Side-chain changes in a minibinder against XisI

A histidine on a short helix near the C-terminus marked one end of the binding site on XisI, a protein from Cyanobacteriota. The designed partner was a 65-residue helical minibinder.

Target sequence: METFTGVTNCSTALLQILKNYCNILNRHKNNSINNTVISKIIVSDDKTRYLVIREGWKDTQRIHSLIFDAEIRNNKIWLHHDGLDYGITEELLAAGIPKEQIVLAFHPPHIRQHTGYGIS

Starting binder sequence: MEELLRRLRKVIKKLEKKAKTDPGLDKKKYHNYKQIAEYYFEHPENPEPAQVRMLIRDSERLLAQ

Co-folded model of the target and the binder:
């Protein structure tokens, strides 16, 4: 539980969660000379778009994939892509972000009404 | 992905059975989860594995209530 519970700050909550996720993923990669794969956070200049990219080499296999894509828009977090193992939503809720401020944009609009999260 | 969808179908079927026999089950949640699951079954190429896992977990939590 964060020490700043009750404060709605989408950017801060999102960044903290993504940094922790990347730290965990990247901790184990440093033990292999044939594996240069890392996960990186990319933030847009206006700080409204947050990506996680996994990239590198696993022996001769090129790894380059989008793991996560969120947009902060109209004081809501729009999840365009959520490839974390169980998604990010429970961690966002635990950080104090209410459900109506989280839009599961990876669902078509007519499915969003069934999720309990924000529709738009 | 096929294994996750198989697990999802299994838990949705358990919820369906419980919805017929347990008046305490939250039927609004059951209906909502079923709608999302049917979307995934019809378009299995659309969800990421994490989304299917989330629905399985939410469905299992509902089943356990």
């Amino acid at each position: 539980m964060e020490t700043f519970t009750g404060v709605t700050n989408c950017s801060t909550a999102l960044l903290q969660i993504l940094k922790n996720y990347c730290n965990i993923l990247n901790r184990h990669k440093n033990n292999s000379i044939n594996n240069t794969v890392i996960s990186k956070i990319i933030v847009s200049d206006d700080k409204t778009r947050y990506l996680v990219i996994r990239e590198g080499w696993k022996d001769t296999q090129r790894i380059h994939s989008l793991i996560f894509d969120a947009e902060i828009r109209n004081n809501k977090i729009w999840l365009h892509h959520d490839g974390l193992d169980y998604g990010i939503t429970e961690e966002l809720l635990a950080a104090g972000i209410p459900k109506e401020q989280i839009v599961l944009a990876f669902h078509p609009p007519h499915i969003r009404q069934h999720t309990g999260y924000g529709i738009s | 992905m096929e294994e996750l969808l198989r697990r999802l179908r299994k838990v949705i079927k358990k919820l369906e059975k419980k919805a017929k026999t347990d008046p305490g089950l939250d039927k609004k949640k059951y209906h909502n989860y079923k709608q999302i699951a049917e979307y995934y079954f019809e378009h299995p190429e659309n969800p990421e594995p994490a989304q299917v896992r989330m629905l399985i977990r939410d469905s299992e939590r509902l089943l356990a209530q």

All structures and outcomes here came from computation, not from experiment. That histidine, H114, lay against N32, Q35 and I36 of the binder's second helix, while binder Y39 and Y40 met target P108, I111 and H107. Binder E48, in a loop, touched target H81, and the binder's third helix ran past target F106, Y86 and E90. Each variant was made from the best design so far and compared with it.

The first variant, R to Y at position 53, was computed to be neutral and was not kept. In the third helix, arginine had hydrogen-bonded to the backbone of target D85 and rested against Y86, whereas tyrosine found no lasting partner. Binder R61 also lost its salt bridge to target E90. A new contact from binder A50 to target Y86, and relief of the like-charge pairing of binder D58 with target E90, may have compensated.

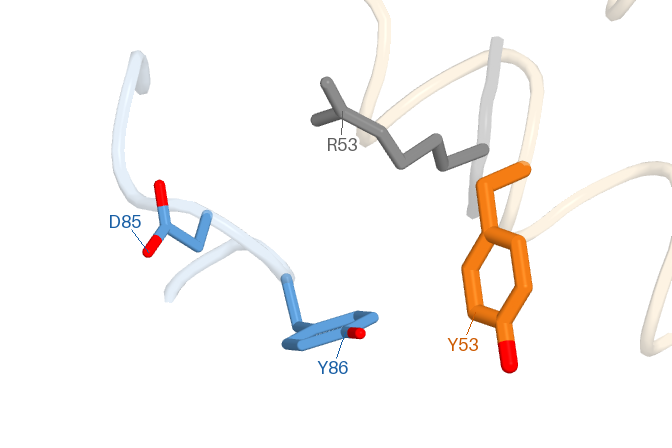
R to Y at position 53 near target D85 and Y86, with the old side chain in gray, the new in orange and target residues in blue. Each close-up shows one of several predicted models, with close polar atoms joined by dashes; only those that persist from model to model count as bonds in the text.

Combining N to L at position 32, Y to F at position 40 and E to G at position 48 was computed to be strongly unfavorable. The binder could no longer be placed reliably. The changes removed the groups that hydrogen-bonded to target H114 and H107 and the side chain that touched H81, but their effects could not be separated.

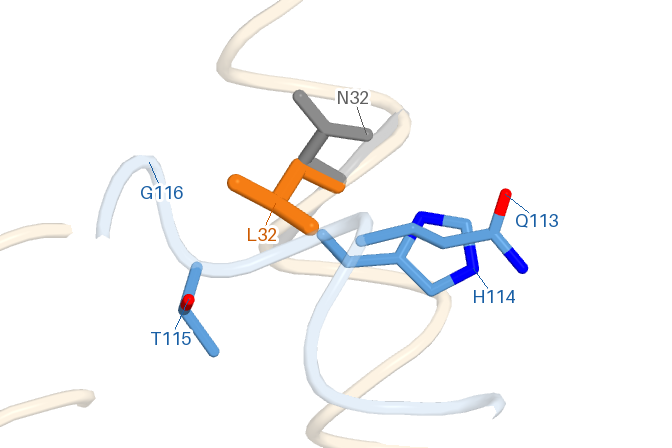
N to L at position 32, overlaid on the earlier design, with target Q113, H114 and T115.

E to Q at position 48 was computed to be favorable and gave a new best design so far. Glutamine touched target H81 as glutamate had. Elsewhere, binder A50 met target Y86, R53 and R57 left it, and binder D58 was no longer close to target E90. Shedding a negative charge near target D82 may have helped in this setting, though the contacts gave no clear explanation.

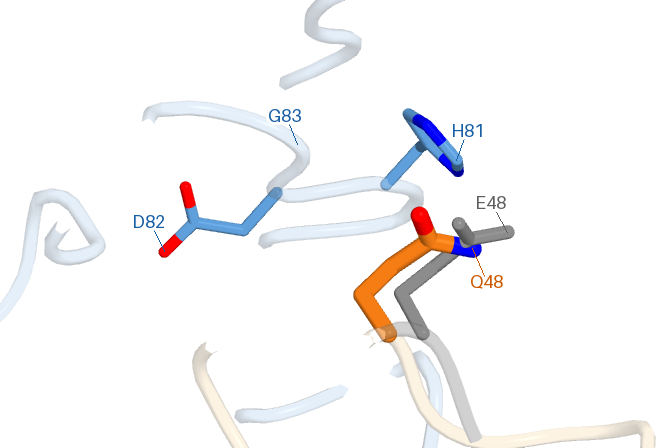
E to Q at position 48, with target H81, D82 and G83.

The next variant joined I to P at position 36, Q to E at position 48 and Q to H at position 51, with a computed effect that was strongly unfavorable. No dependable binding arrangement emerged. Proline lacks the backbone NH that a helix needs and could have distorted the stretch facing target H114 and T115, but it was not tested alone.

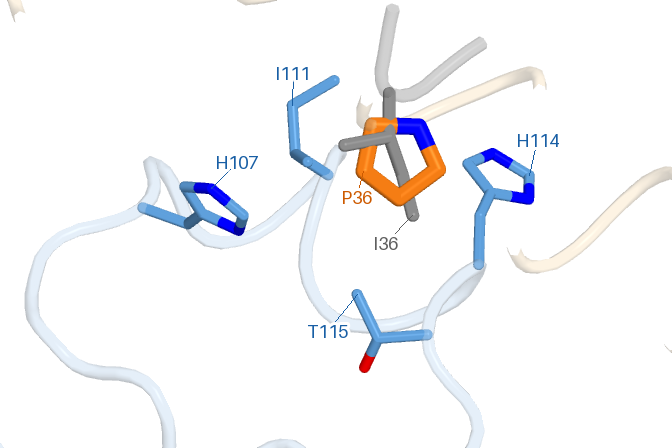
I to P at position 36, with target H107, I111, H114 and T115.

Q to Y at position 51 was computed to be strongly favorable and was carried forward. From the third helix, glutamine had reached only target F106. Tyrosine lay against D82, G87, T89, L104 and F106 and hydrogen-bonded to D82, while binder Q48 gained a hydrogen bond to target H81. A large ring with a polar tip appeared to suit this partly nonpolar pocket with an acidic edge.

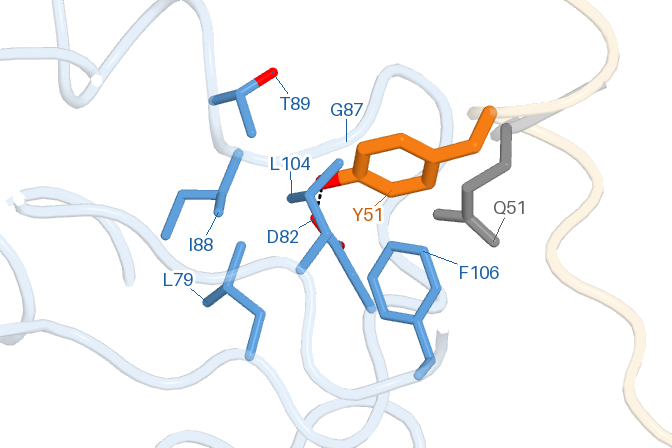
Q to Y at position 51, with target D82, G87, T89, L104 and F106.

At position 50, A to K was computed to be strongly unfavorable. Alanine had sat against target Y86. Lysine instead contacted D82 and G83 and hydrogen-bonded to the backbone of G83 and L84. Despite these additions, binder Y51 lost target G87 and binder R53 lost its bond to the target D85 backbone, suggesting that the long side chain pushed the helix and the target loop out of alignment.

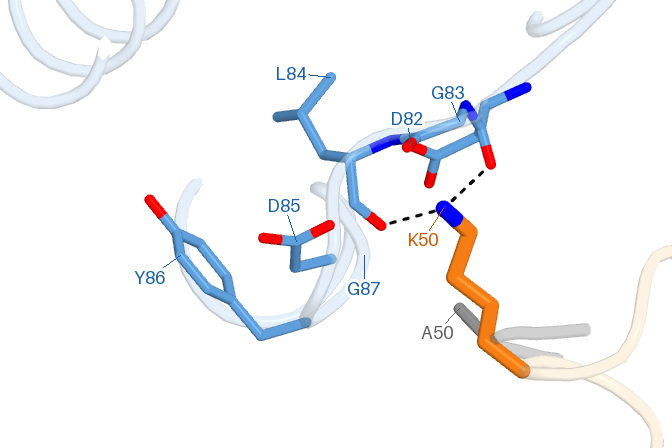
A to K at position 50, with the target segment from D82 to G87.

Together, N to D at position 32, I to M at position 36 and Y to H at position 51 were computed to be unfavorable. D32 and M36 preserved the contacts with target H114 and T115. Binder H51 still bonded to target D82 and touched F106 but fell short of G87, T89 and L104. The emptier pocket was a plausible cause, although this variant could not establish it.

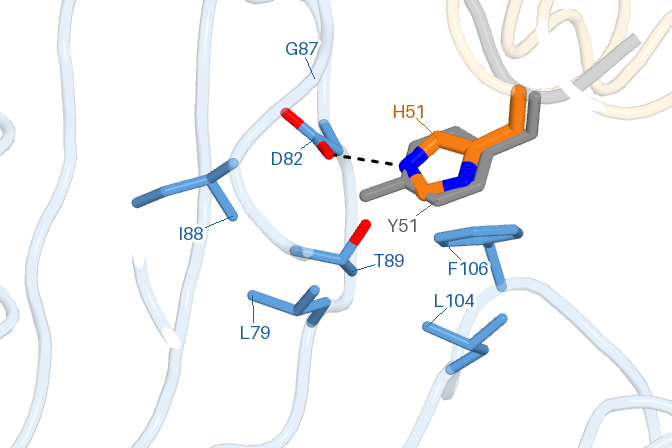
Y to H at position 51, with target D82, G87, T89, L104 and F106.

The computed effect of A to L at position 50 was unfavorable. Leucine kept target Y86 and added G87, but binder Y51 lost G87, and the hydrogen bonds from binder Q48 to target H81 and binder R53 to target D85 disappeared. As with lysine, extra bulk here seemed to displace neighboring side chains.

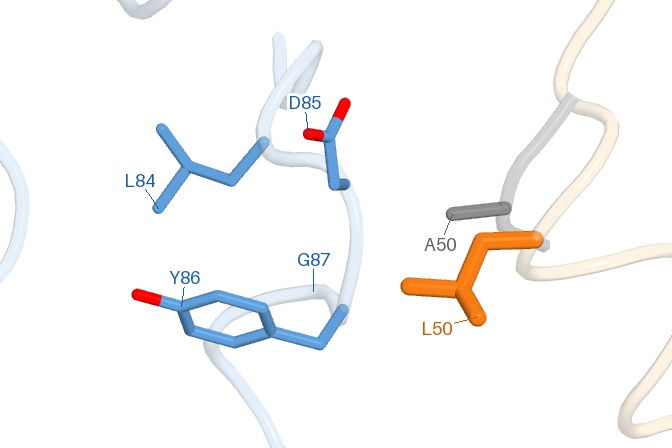
A to L at position 50, with target D85, Y86 and G87.

Y to W at position 40 made no appreciable computed difference, so tyrosine stayed. Tyrosine in the second helix had both touched and hydrogen-bonded to target H107. Tryptophan gave up the bond but spread across F106 as well as H107, perhaps an even trade of a polar interaction for aromatic surface.

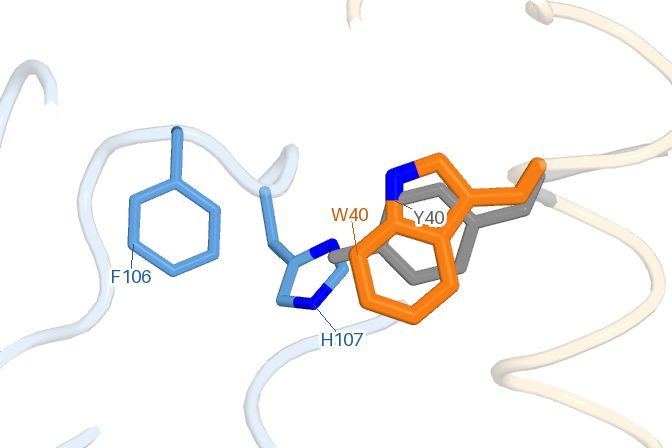
Y to W at position 40, with target F106 and H107.

A variant with I to N at position 36, N to I at position 46 and Q to M at position 48 was computed to be strongly unfavorable. Its position on the target was uncertain. Previously, binder N46 had hydrogen-bonded to the target F106 backbone, and binder Q48 to target H81 and the D82 backbone. The variant made both loop residues nonpolar and put a polar group at the nonpolar contact with target H114 and T115. Any of these could have contributed.

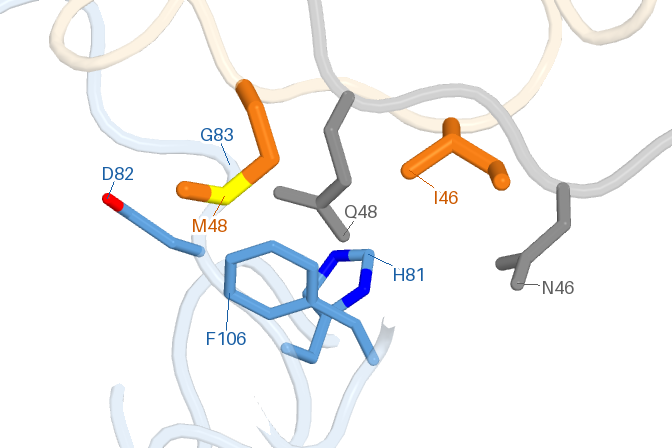
Q to M at position 48 and N to I at position 46, with target H81, D82 and F106.

Changing Q to F at position 35 was computed to be unfavorable. Glutamine had touched only target H114, and phenylalanine extended to H110 and I111. Farther away, binder Y51 lost its hold on target D82 and binder Q48 its bond to target H81. The rigid ring may have shifted the binder, so that broader local contact brought no overall gain.

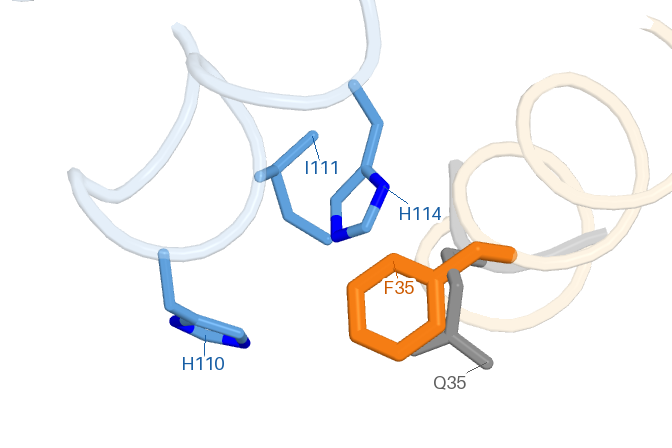
Q to F at position 35, with target H110, I111 and H114.

Reverting Q to E at position 48 was computed to be neutral, and glutamine was retained. Glutamate kept the bond to target H81 and the contact with F106 but not the bond to the D82 backbone. Binder Y51 lost target D82 and G87 and gained H107. Glutamine's earlier advantage thus did not recur with Y51 present, and the Y51 bond to D82 did not appear essential by itself.

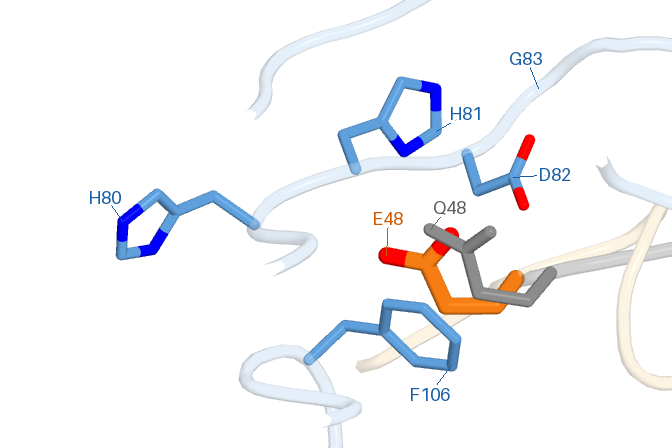
Q to E at position 48, with target H81, D82 and F106.

Q to R at position 48 likewise left the computed outcome about the same and was not adopted. Arginine gave up target H81 and D82, stayed against F106 and bonded to its backbone, while binder Y51 lost target G87. In this background, the loop position seemed to accept long polar side chains of either charge or none.

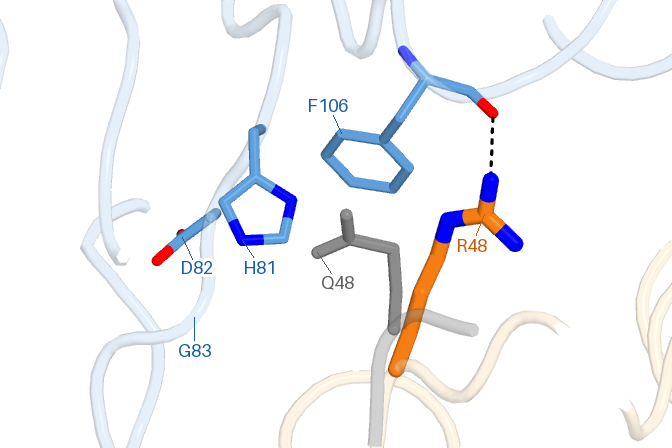
Q to R at position 48, with target H81, D82 and F106.

The combination of N to D at position 32, Q to M at position 35 and I to L at position 36 was computed to be favorable and became the best design so far. As before, all three touched target H114, position 32 hydrogen-bonded to it, and position 36 also met T115. Binder Q48 lost its bond to target H81. The contacts did not explain the gain. A carboxylate suits a histidine partner, and methionine and leucine favor helices, but no change could be credited individually.

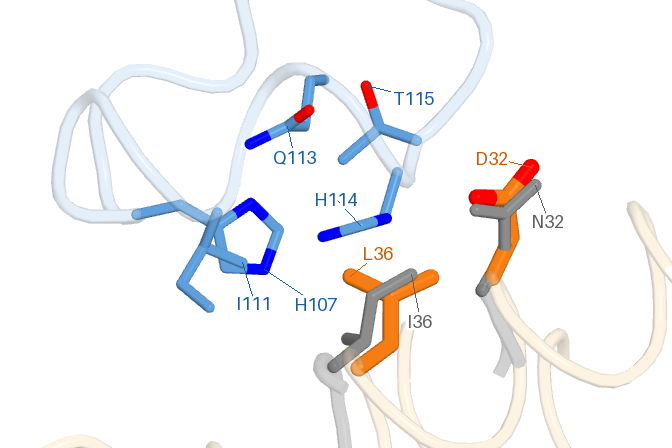
I to L at position 36 and N to D at position 32, with target I111, H114 and T115.

L to Y at position 36 was computed to be strongly unfavorable. Leucine had rested against target H114 and T115. Tyrosine kept T115 but exchanged H114 for H107, and binder N46 lost its bond to the target F106 backbone. The ring was probably too large for a space that had accommodated isoleucine and leucine.

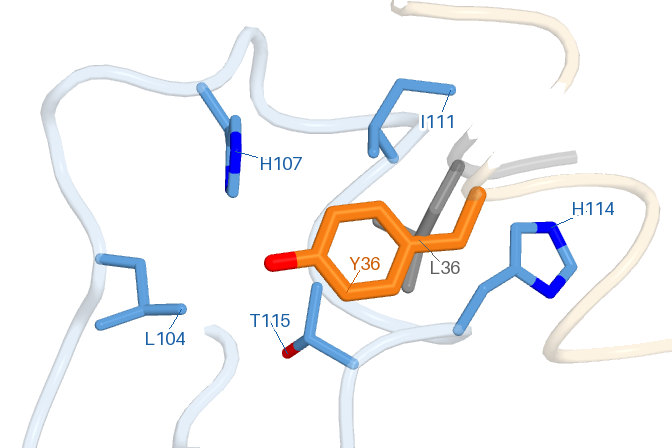
L to Y at position 36, with target H107, H114 and T115.

Made alone, Y to H at position 51 was computed to be unfavorable. Histidine again kept target D82 and F106 and lost G87, T89 and L104, and renewed bonds from binder Q48 to target H81 and D82 did not compensate. Since the hydrogen bond from position 51 survived, tyrosine's advantage most likely lay in filling the pocket.

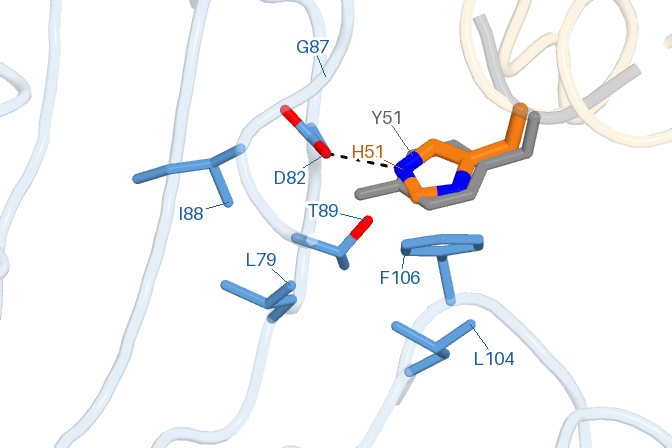
Y to H at position 51, with target D82, G87, T89, L104 and F106.

A to L at position 50, repeated with the revised second helix, was again computed to be unfavorable. Leucine added target G87 to alanine's contact with Y86, while binder Y51 lost G87 and binder R53 its bond to the target D85 backbone. Both larger residues tried here caused this pair of losses, consistent with crowding.

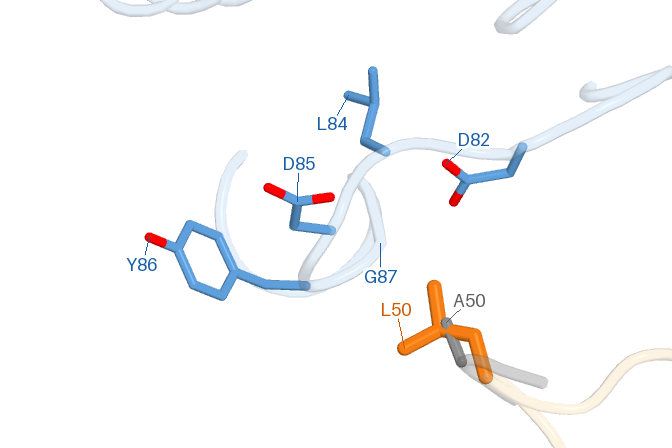
A to L at position 50, with target D85, Y86 and G87.

H to Y at position 31, L to F at position 36 and Y to F at position 39 were jointly computed to be strongly unfavorable. Binder Y31 made fuller contact with target H114, which histidine had only grazed, and binder F39 kept target H107, P108 and I111. Binder F36 left target H114 for H107 and I111 while keeping T115. Its resemblance to Y36 made it a likely contributor, though it was not isolated.

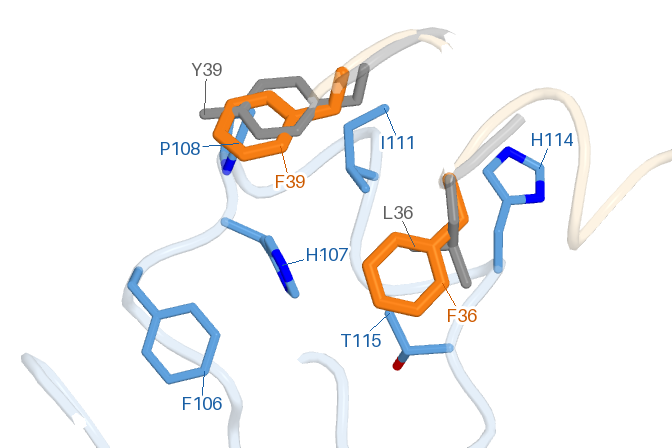
Y to F at position 39 and L to F at position 36, with target H107, P108, I111, H114 and T115.

The best design overall carried D32, M35, L36, Q48 and Y51. Its interface was predicted with confidence, and it was computed to be far more favorable than the start.

Final binder sequence: MEELLRRLRKVIKKLEKKAKTDPGLDKKKYHDYKMLAEYYFEHPENPQPAYVRMLIRDSERLLAQ

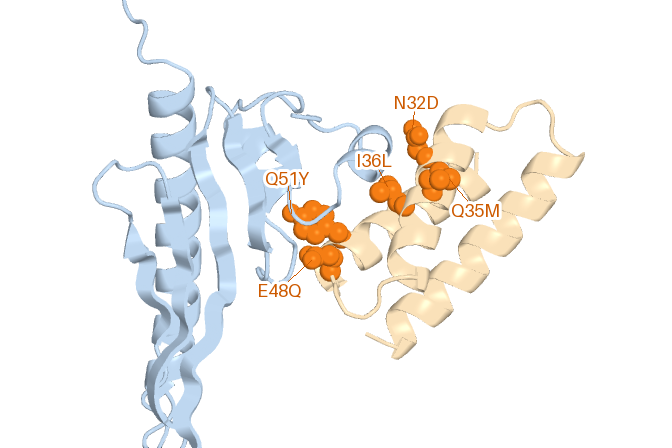
The final complex, with the target in pale blue, the binder in pale orange and side chains that differ from the start as orange spheres.

The predictions favored tyrosine at binder position 51, filling the pocket formed by target D82, G87, T89, L104 and F106, beside a small alanine at position 50 against target Y86. Around target H114 and T115, they favored a hydrogen-bonding residue at 32, a flexible one at 35 and an aliphatic one at 36, with D, M and L the best set tried. Binder Y39 and either Y or W at 40 covered the region around target H107, and binder N46 bonded to the target F106 backbone. Position 48 tolerated Q, E or R once Y51 was present. Binder R53 and R57 supplied polar links to target D85 and E90, although R53 was replaceable in the starting design. The predictions argued against bulk at 50, a smaller residue at 51 and aromatic rings at 35 or 36, even where the new side chain added contacts of its own.